# Designing a minibinder for a protein tyrosine phosphatase

The target is a protein tyrosine phosphatase from Betaproteobacteria.

Target sequence: MKPYNILFLCTHNSSRSILGEALASTHKSGRFVGYSAGSTPGNAINPIAQALALEMGYAKEKMFSKSWDLFAKSDAPQMDFIITVCDSAASEACPVWIGHPATARWGFPDPSKVEGSDDEKRKAFVNVMNGLQQKLDAFAALPLENLDQPSIENELRKLAS

Starting binder sequence: SSSEYRSLRAHLEENGPAGVAYLAEYMGLFPDQAEEIVRALDDLFSDDELAAALRRHFSPEEAERHLERIKRLKRELRQ

Backbone model:
Amino acid sequence: MKPYNILFLCTHNSSRSILGEALASTHKSGRFVGYSAGSTPGNAINPIAQALALEMGYAKEKMFSKSWDLFAKSDAPQMDFIITVCDSAASEACPVWIGHPATARWGFPDPSKVEGSDDEKRKAFVNVMNGLQQKLDAFAALPLENLDQPSIENELRKLAS
Amino acid sequence: SSSEYRSLRAHLEENGPAGVAYLAEYMGLFPDQAEEIVRALDDLFSDDELAAALRRHFSPEEAERHLERIKRLKRELRQ
């Protein structure tokens, strides 16, 4: 059975969306291929996010910052699910997505802005990682192949809280 | 765009041959990014370095296919 393509979005594609990509791609269910992108890419991958993704078994060379416009092209892989992981409610001019993916916002505070000891910084990233893991575990447990698109989107959005 | 180029360049500088191999496959999935990928490869690696990286990660036939595609796209960028 073909895995589902899931795209995680945040502004810079260097922290939260990288964790989402890695968690989905390494998920024990085998149900997902994870991708990530940002509206303002170009930053280096955050070292803490990278270290956590490596601990999951995700390969270093798969982690890089890229534009969300790439995923709106007609010849790009189609996404089944698109998750925004920023906690901002601010309107952004996102692309019109091809293929009618199910979309949701799973907003998290930006862990890269936490100041303090190395342990406090790492804990902020671990909190985001655990939150994403919990949501992905719940989503992966659903009988997705037996649900219609509106039902899948509803279940995806219920996980936001 | 300049932000895409910077991200690809940073990725290649950090990952070396493994990055070359990954992006060679990646541009098959994302053809619209192929020009920026090839630009970054051309700026950072000689043809010999690209060949060595590809042969390290792919069968001889696959490595040659990737190498020929990269060389063709480099020629197209220069036109």

All structures and binding outcomes here are computed predictions, not experimental measurements.

## Binder helices 1 and 2

The first candidate carries S7A in helix 1, and its predicted engagement with the target remains about steady. Binder Ser7 hydrogen-bonds to the backbone of target Ser65, whereas alanine rests against target Gly42 and Ser65. The bond may be dispensable, or the new packing may offset its loss. The starting design remains the parent, the best design so far.

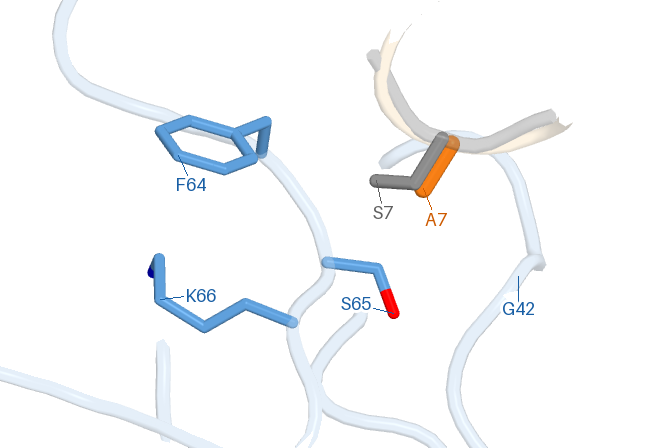
S7A, with the old side chain in gray, the new one in orange, and target Gly42, Phe64, Ser65 and Lys66 in blue. Throughout, dashed lines are the polar contacts of just the one model drawn; the text counts only contacts that most of the models share.

Following L29Y in helix 2, the binder is expected to bind less tightly. Leucine and tyrosine both only graze target Asp75, Ala76 and Pro77, but binder Tyr26 loses its contact with target Lys66. The rigid ring may disturb its neighbors while adding nothing itself. Leu29 stays.

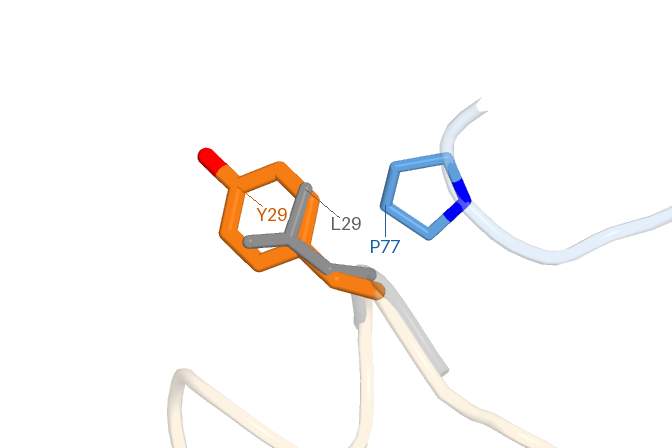
L29Y beside target Pro77.

The expectation for L8I, in helix 1, is that binding is essentially unchanged. Binder Leu8 lies against target Phe64, while isoleucine, which branches closer to the backbone, finds no stable partner on the target. This particular contact seems to contribute little. The parent keeps Leu8.

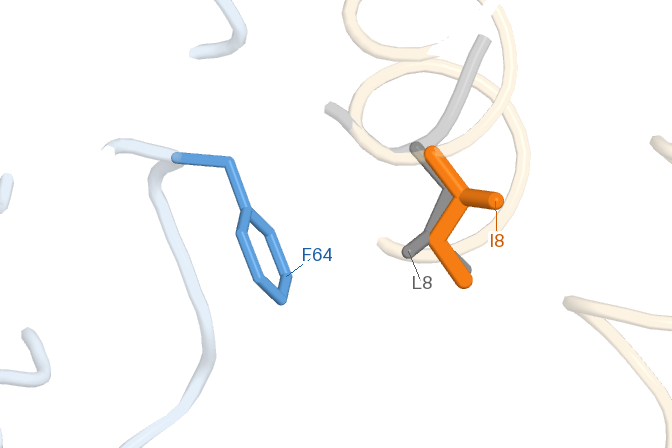
L8I with target Phe64.

The E14W candidate is predicted to bind far less tightly than the parent. Binder Glu14, in helix 1, sits against the oppositely charged target Lys60. With tryptophan, the binder cannot be placed reliably on the target. Lost charge pairing or excess bulk could be responsible, and the mutation is dropped.

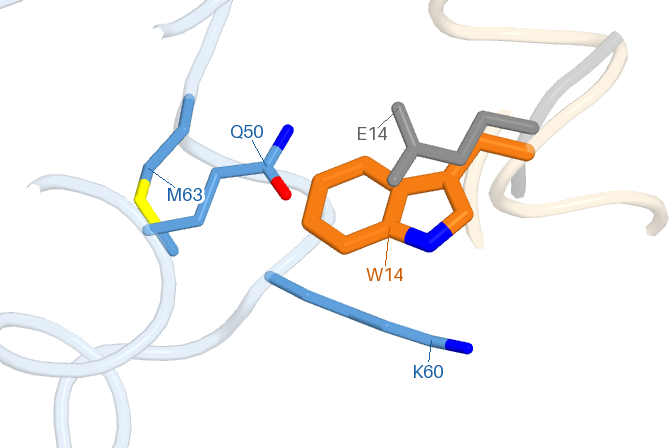
E14W with target Gln50, Lys60 and Met63.

L29M, when placed in the parent, leaves computed binding about where it was. Like leucine, methionine only brushes target Asp75, Ala76 and Pro77. This peripheral position seems to accept a flexible aliphatic chain more readily than tyrosine's ring. Leu29 is retained.

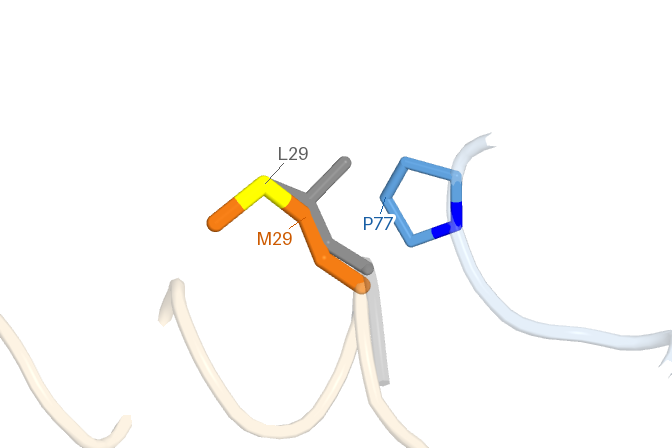
L29M beside target Pro77.

According to the prediction, E4S and N15K together greatly diminish binding. In the parent's helix 1, Glu4 hardly reaches target Ser67, and Asn15 lies against target Lys60 and Glu61. The double mutant has no dependable bound arrangement. A lysine near target Lys60 might be repelled, but neither mutation is tested alone. Both are discarded.

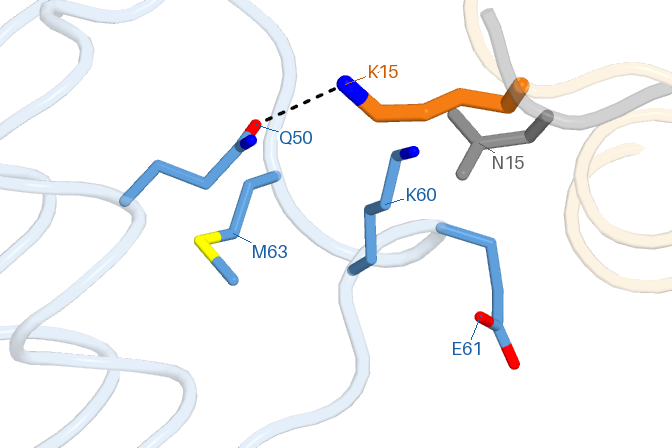
N15K with target Gln50, Lys60, Glu61 and Met63.

The Y22E candidate's modelled engagement with the target fades sharply. Binder Tyr22, in helix 2, spans target Glu61, Lys62 and Phe64, and with glutamate the binder's placement becomes uncertain. Removing a broad aromatic surface and bringing a negative charge near target Glu61 are both plausible causes. Tyr22 stays.

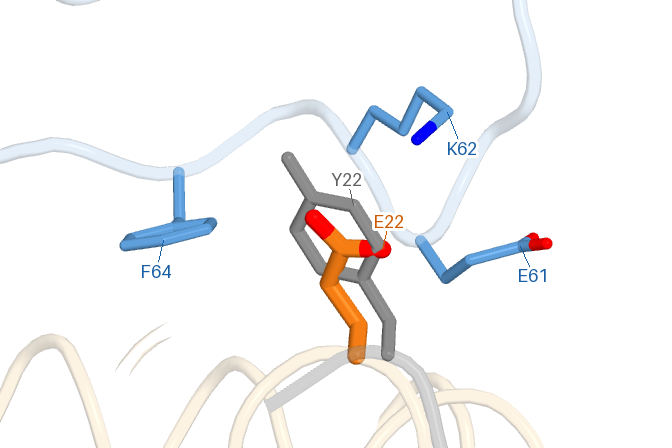
Y22E with target Glu61, Lys62 and Phe64.

## Helix 3 and further sites on helices 1 and 2

Following Q33M, the binder is predicted to bind much more tightly. Binder Gln33, in helix 3, touches target Leu70, and methionine keeps that contact while also reaching target Phe64. Replacing a polar amide with a flexible nonpolar chain probably suits the space between these hydrophobic residues. This candidate becomes the parent.

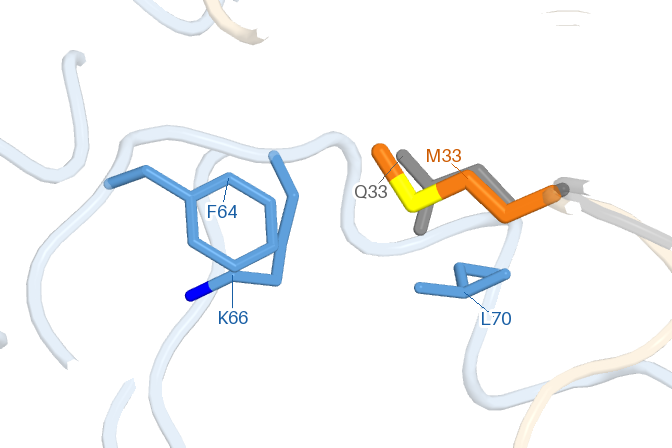
Q33M with target Phe64, Lys66 and Leu70.

The prediction for A18L, in helix 2, is that it weakens binding. Alanine and leucine both contact target Glu61, and binder Ser7 gains a contact with target Asn43, so the contacts do not explain the decline. A larger nonpolar group may sit poorly beside a charged residue. Ala18 is kept.

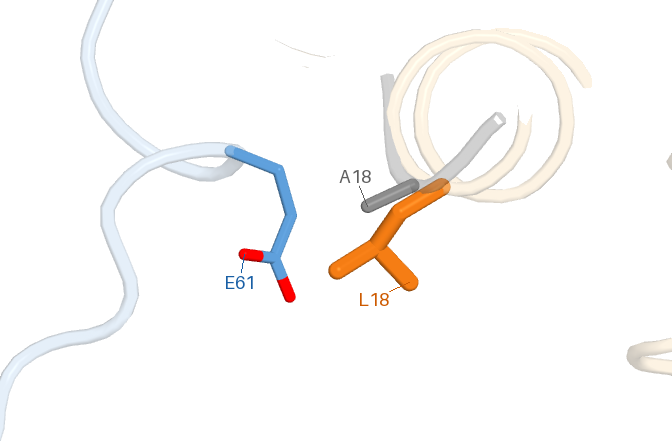
A18L beside target Glu61.

The E4D candidate is computed to bind more tightly than the parent. Where binder Glu4 only skims target Ser67, aspartate hydrogen-bonds to its backbone. Binder Arg6 also gains a hydrogen bond to target Asn43. Since the charge is unchanged, the shorter side chain probably positions its carboxylate better. E4D joins Q33M in the parent.

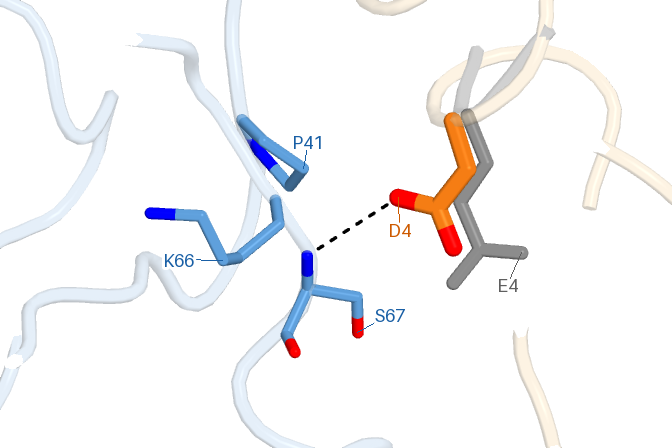
E4D with target Pro41, Lys66 and Ser67.

P31S, when placed in the parent, shifts predicted binding very unfavorably. Binder Pro31 rests against target Asp75. Serine hydrogen-bonds to that residue instead, while binder Arg6 loses its bond to target Asn43. Proline's rigid ring may set the shape of the start of helix 3, a role that an extra hydrogen bond would not replace. Pro31 stays.

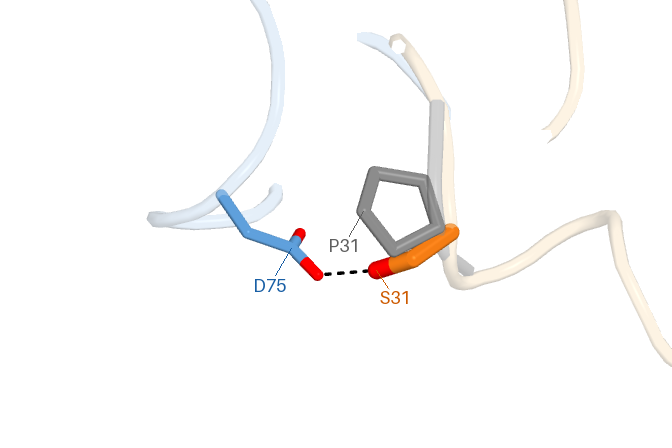
P31S beside target Asp75.

As modelled, A10Y and D32A together enhance binding. In helix 1, binder Ala10 scarcely meets target Asn43, whereas tyrosine lies against target Ala44. In helix 3, alanine keeps binder Asp32's contact with target Lys73. Elsewhere, binder Tyr22 regains contact with target Phe64, and binder Glu14 trades a hydrogen bond to target Gln50 and packing against target Lys60 for a backbone hydrogen bond to that lysine.

The gain could come from the added aromatic surface, from removing a negative charge that lies near target Asp75 in the starting design, or from both. Their effects cannot be separated, and both mutations pass into the parent.

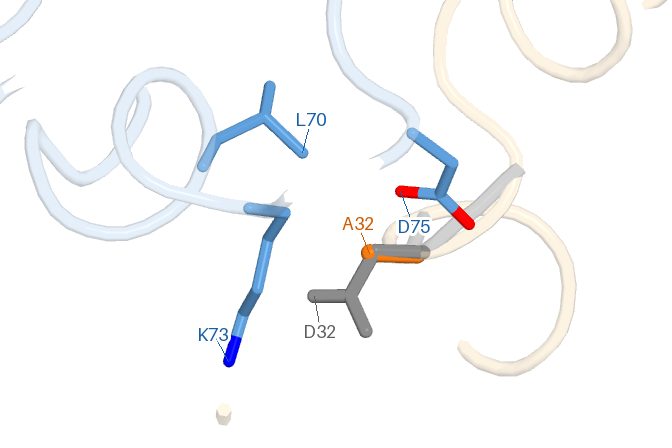
D32A with target Leu70, Lys73 and Asp75.

## The start of helix 1 and the loop before helix 3

With S7K, predicted engagement with the target fades. Binder Ser7 contacts target Asn43 and Ser65 and bonds to the latter's backbone. Lysine additionally reaches target Pro41 and Gly42 and bonds to Asn43 instead, while binder Asp4 loses its bond to the backbone of target Ser67. Since alanine is tolerated in the starting design, lysine's bulk or charge seems a likelier cause than the missing hydroxyl. Ser7 is retained.

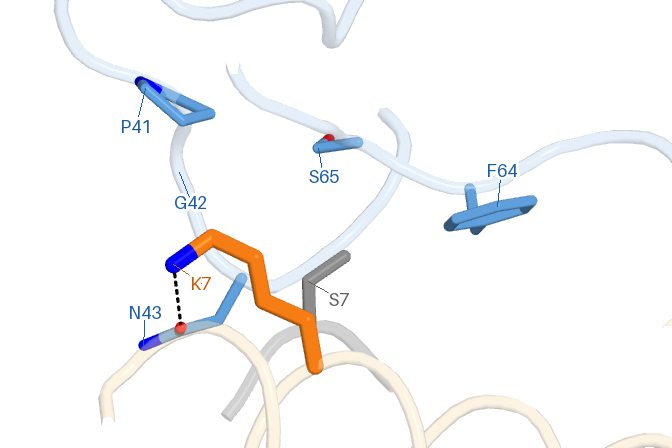
S7K with target Pro41, Gly42, Asn43, Phe64 and Ser65.

Following F30H, the binder is expected to bind far less tightly. Phe30, in the binder's loop, nestles among target Tyr35, Leu70, Phe71, Ala76 and Pro77, and histidine loses Tyr35 and Ala76. Helix 1 gains contacts with target Pro41 and Gly42, but binder Ser7 leaves target Asn43 and binder Tyr22 leaves target Phe64. The polar ring is probably a poor match for this largely hydrophobic patch. The mutation is dropped.

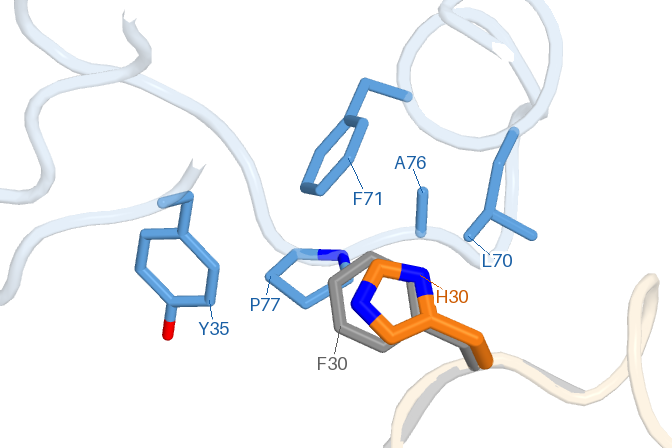
F30H with target Tyr35, Leu70, Phe71, Ala76 and Pro77.

The prediction for F30L is that it leaves binding roughly unchanged. Leucine holds target Leu70, Phe71 and Ala76 but gives up Tyr35 and Pro77. Among other shifts, binder Leu29 picks up target Tyr35 and binder Met33 reaches target Lys66, while binder Tyr26 loses target Leu70. Taken with histidine, this suggests that nonpolar character matters more here than a ring. The parent keeps Phe30.

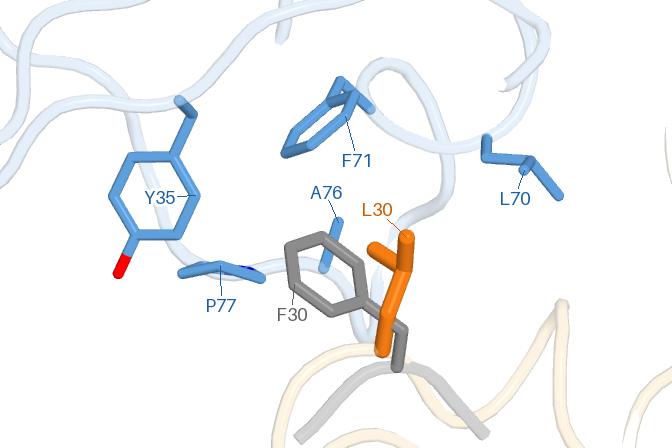
F30L with target Tyr35, Leu70, Phe71, Ala76 and Pro77.

The R6Q candidate is predicted to bind about as tightly as the parent. Binder Arg6 lies against target Asn43, whereas glutamine only grazes target Gly42. Binder Ser3 meets target Pro41, and binder Ser7 leaves target Asn43 but gains hydrogen bonds to target Gly42 and Ser65. Binder Glu14 loses its backbone bond to target Lys60, and binder Tyr22 its contact with target Phe64. These changes may cancel out, and Arg6 stays.

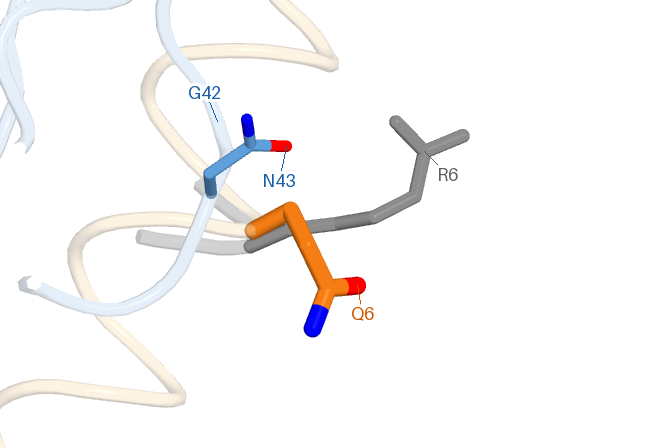
R6Q with target Gly42 and Asn43.

## The whole interface

The best design carries E4D, A10Y, D32A and Q33M. Its interface is modelled with confidence, and its predicted binding is far stronger than that of the starting design.

Final binder sequence: SSSDYRSLRYHLEENGPAGVAYLAEYMGLFPAMAEEIVRALDDLFSDDELAAALRRHFSPEEAERHLERIKRLKRELRQ

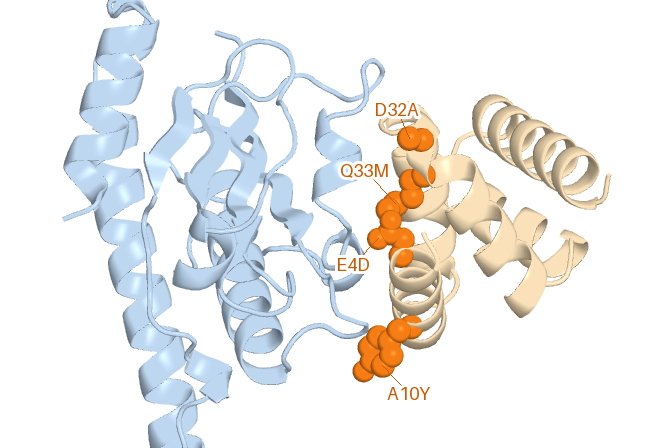
The final complex, with the target in pale blue, the binder in pale orange, and side chains that differ from the start as orange spheres.

The predictions favor nonpolar cover over target Phe64, Leu70 and the adjoining patch around Phe71. Binder Leu8, His11, Tyr22, Leu23 and Tyr26 surround target Phe64, and methionine at binder position 33 bridges it to target Leu70, giving the largest gain. Binder position 30 calls for a hydrophobic side chain, with phenylalanine and leucine serving about equally.

Around this center, the predictions favor a binder with aspartate at 4 to meet the target backbone, glutamate at 14 for a salt bridge with target Lys60, small residues at 7 and 18, and proline at 31. Tyrosine at 10 and alanine at 32 are supported only as a pair.

Binder substitutions to avoid, by the same predictions, are histidine at 30, glutamate at 22, tryptophan at 14, serine at 31 and the combination of E4S with N15K. Lysine at 7, leucine at 18 and tyrosine at 29 are also unfavorable, though less severely.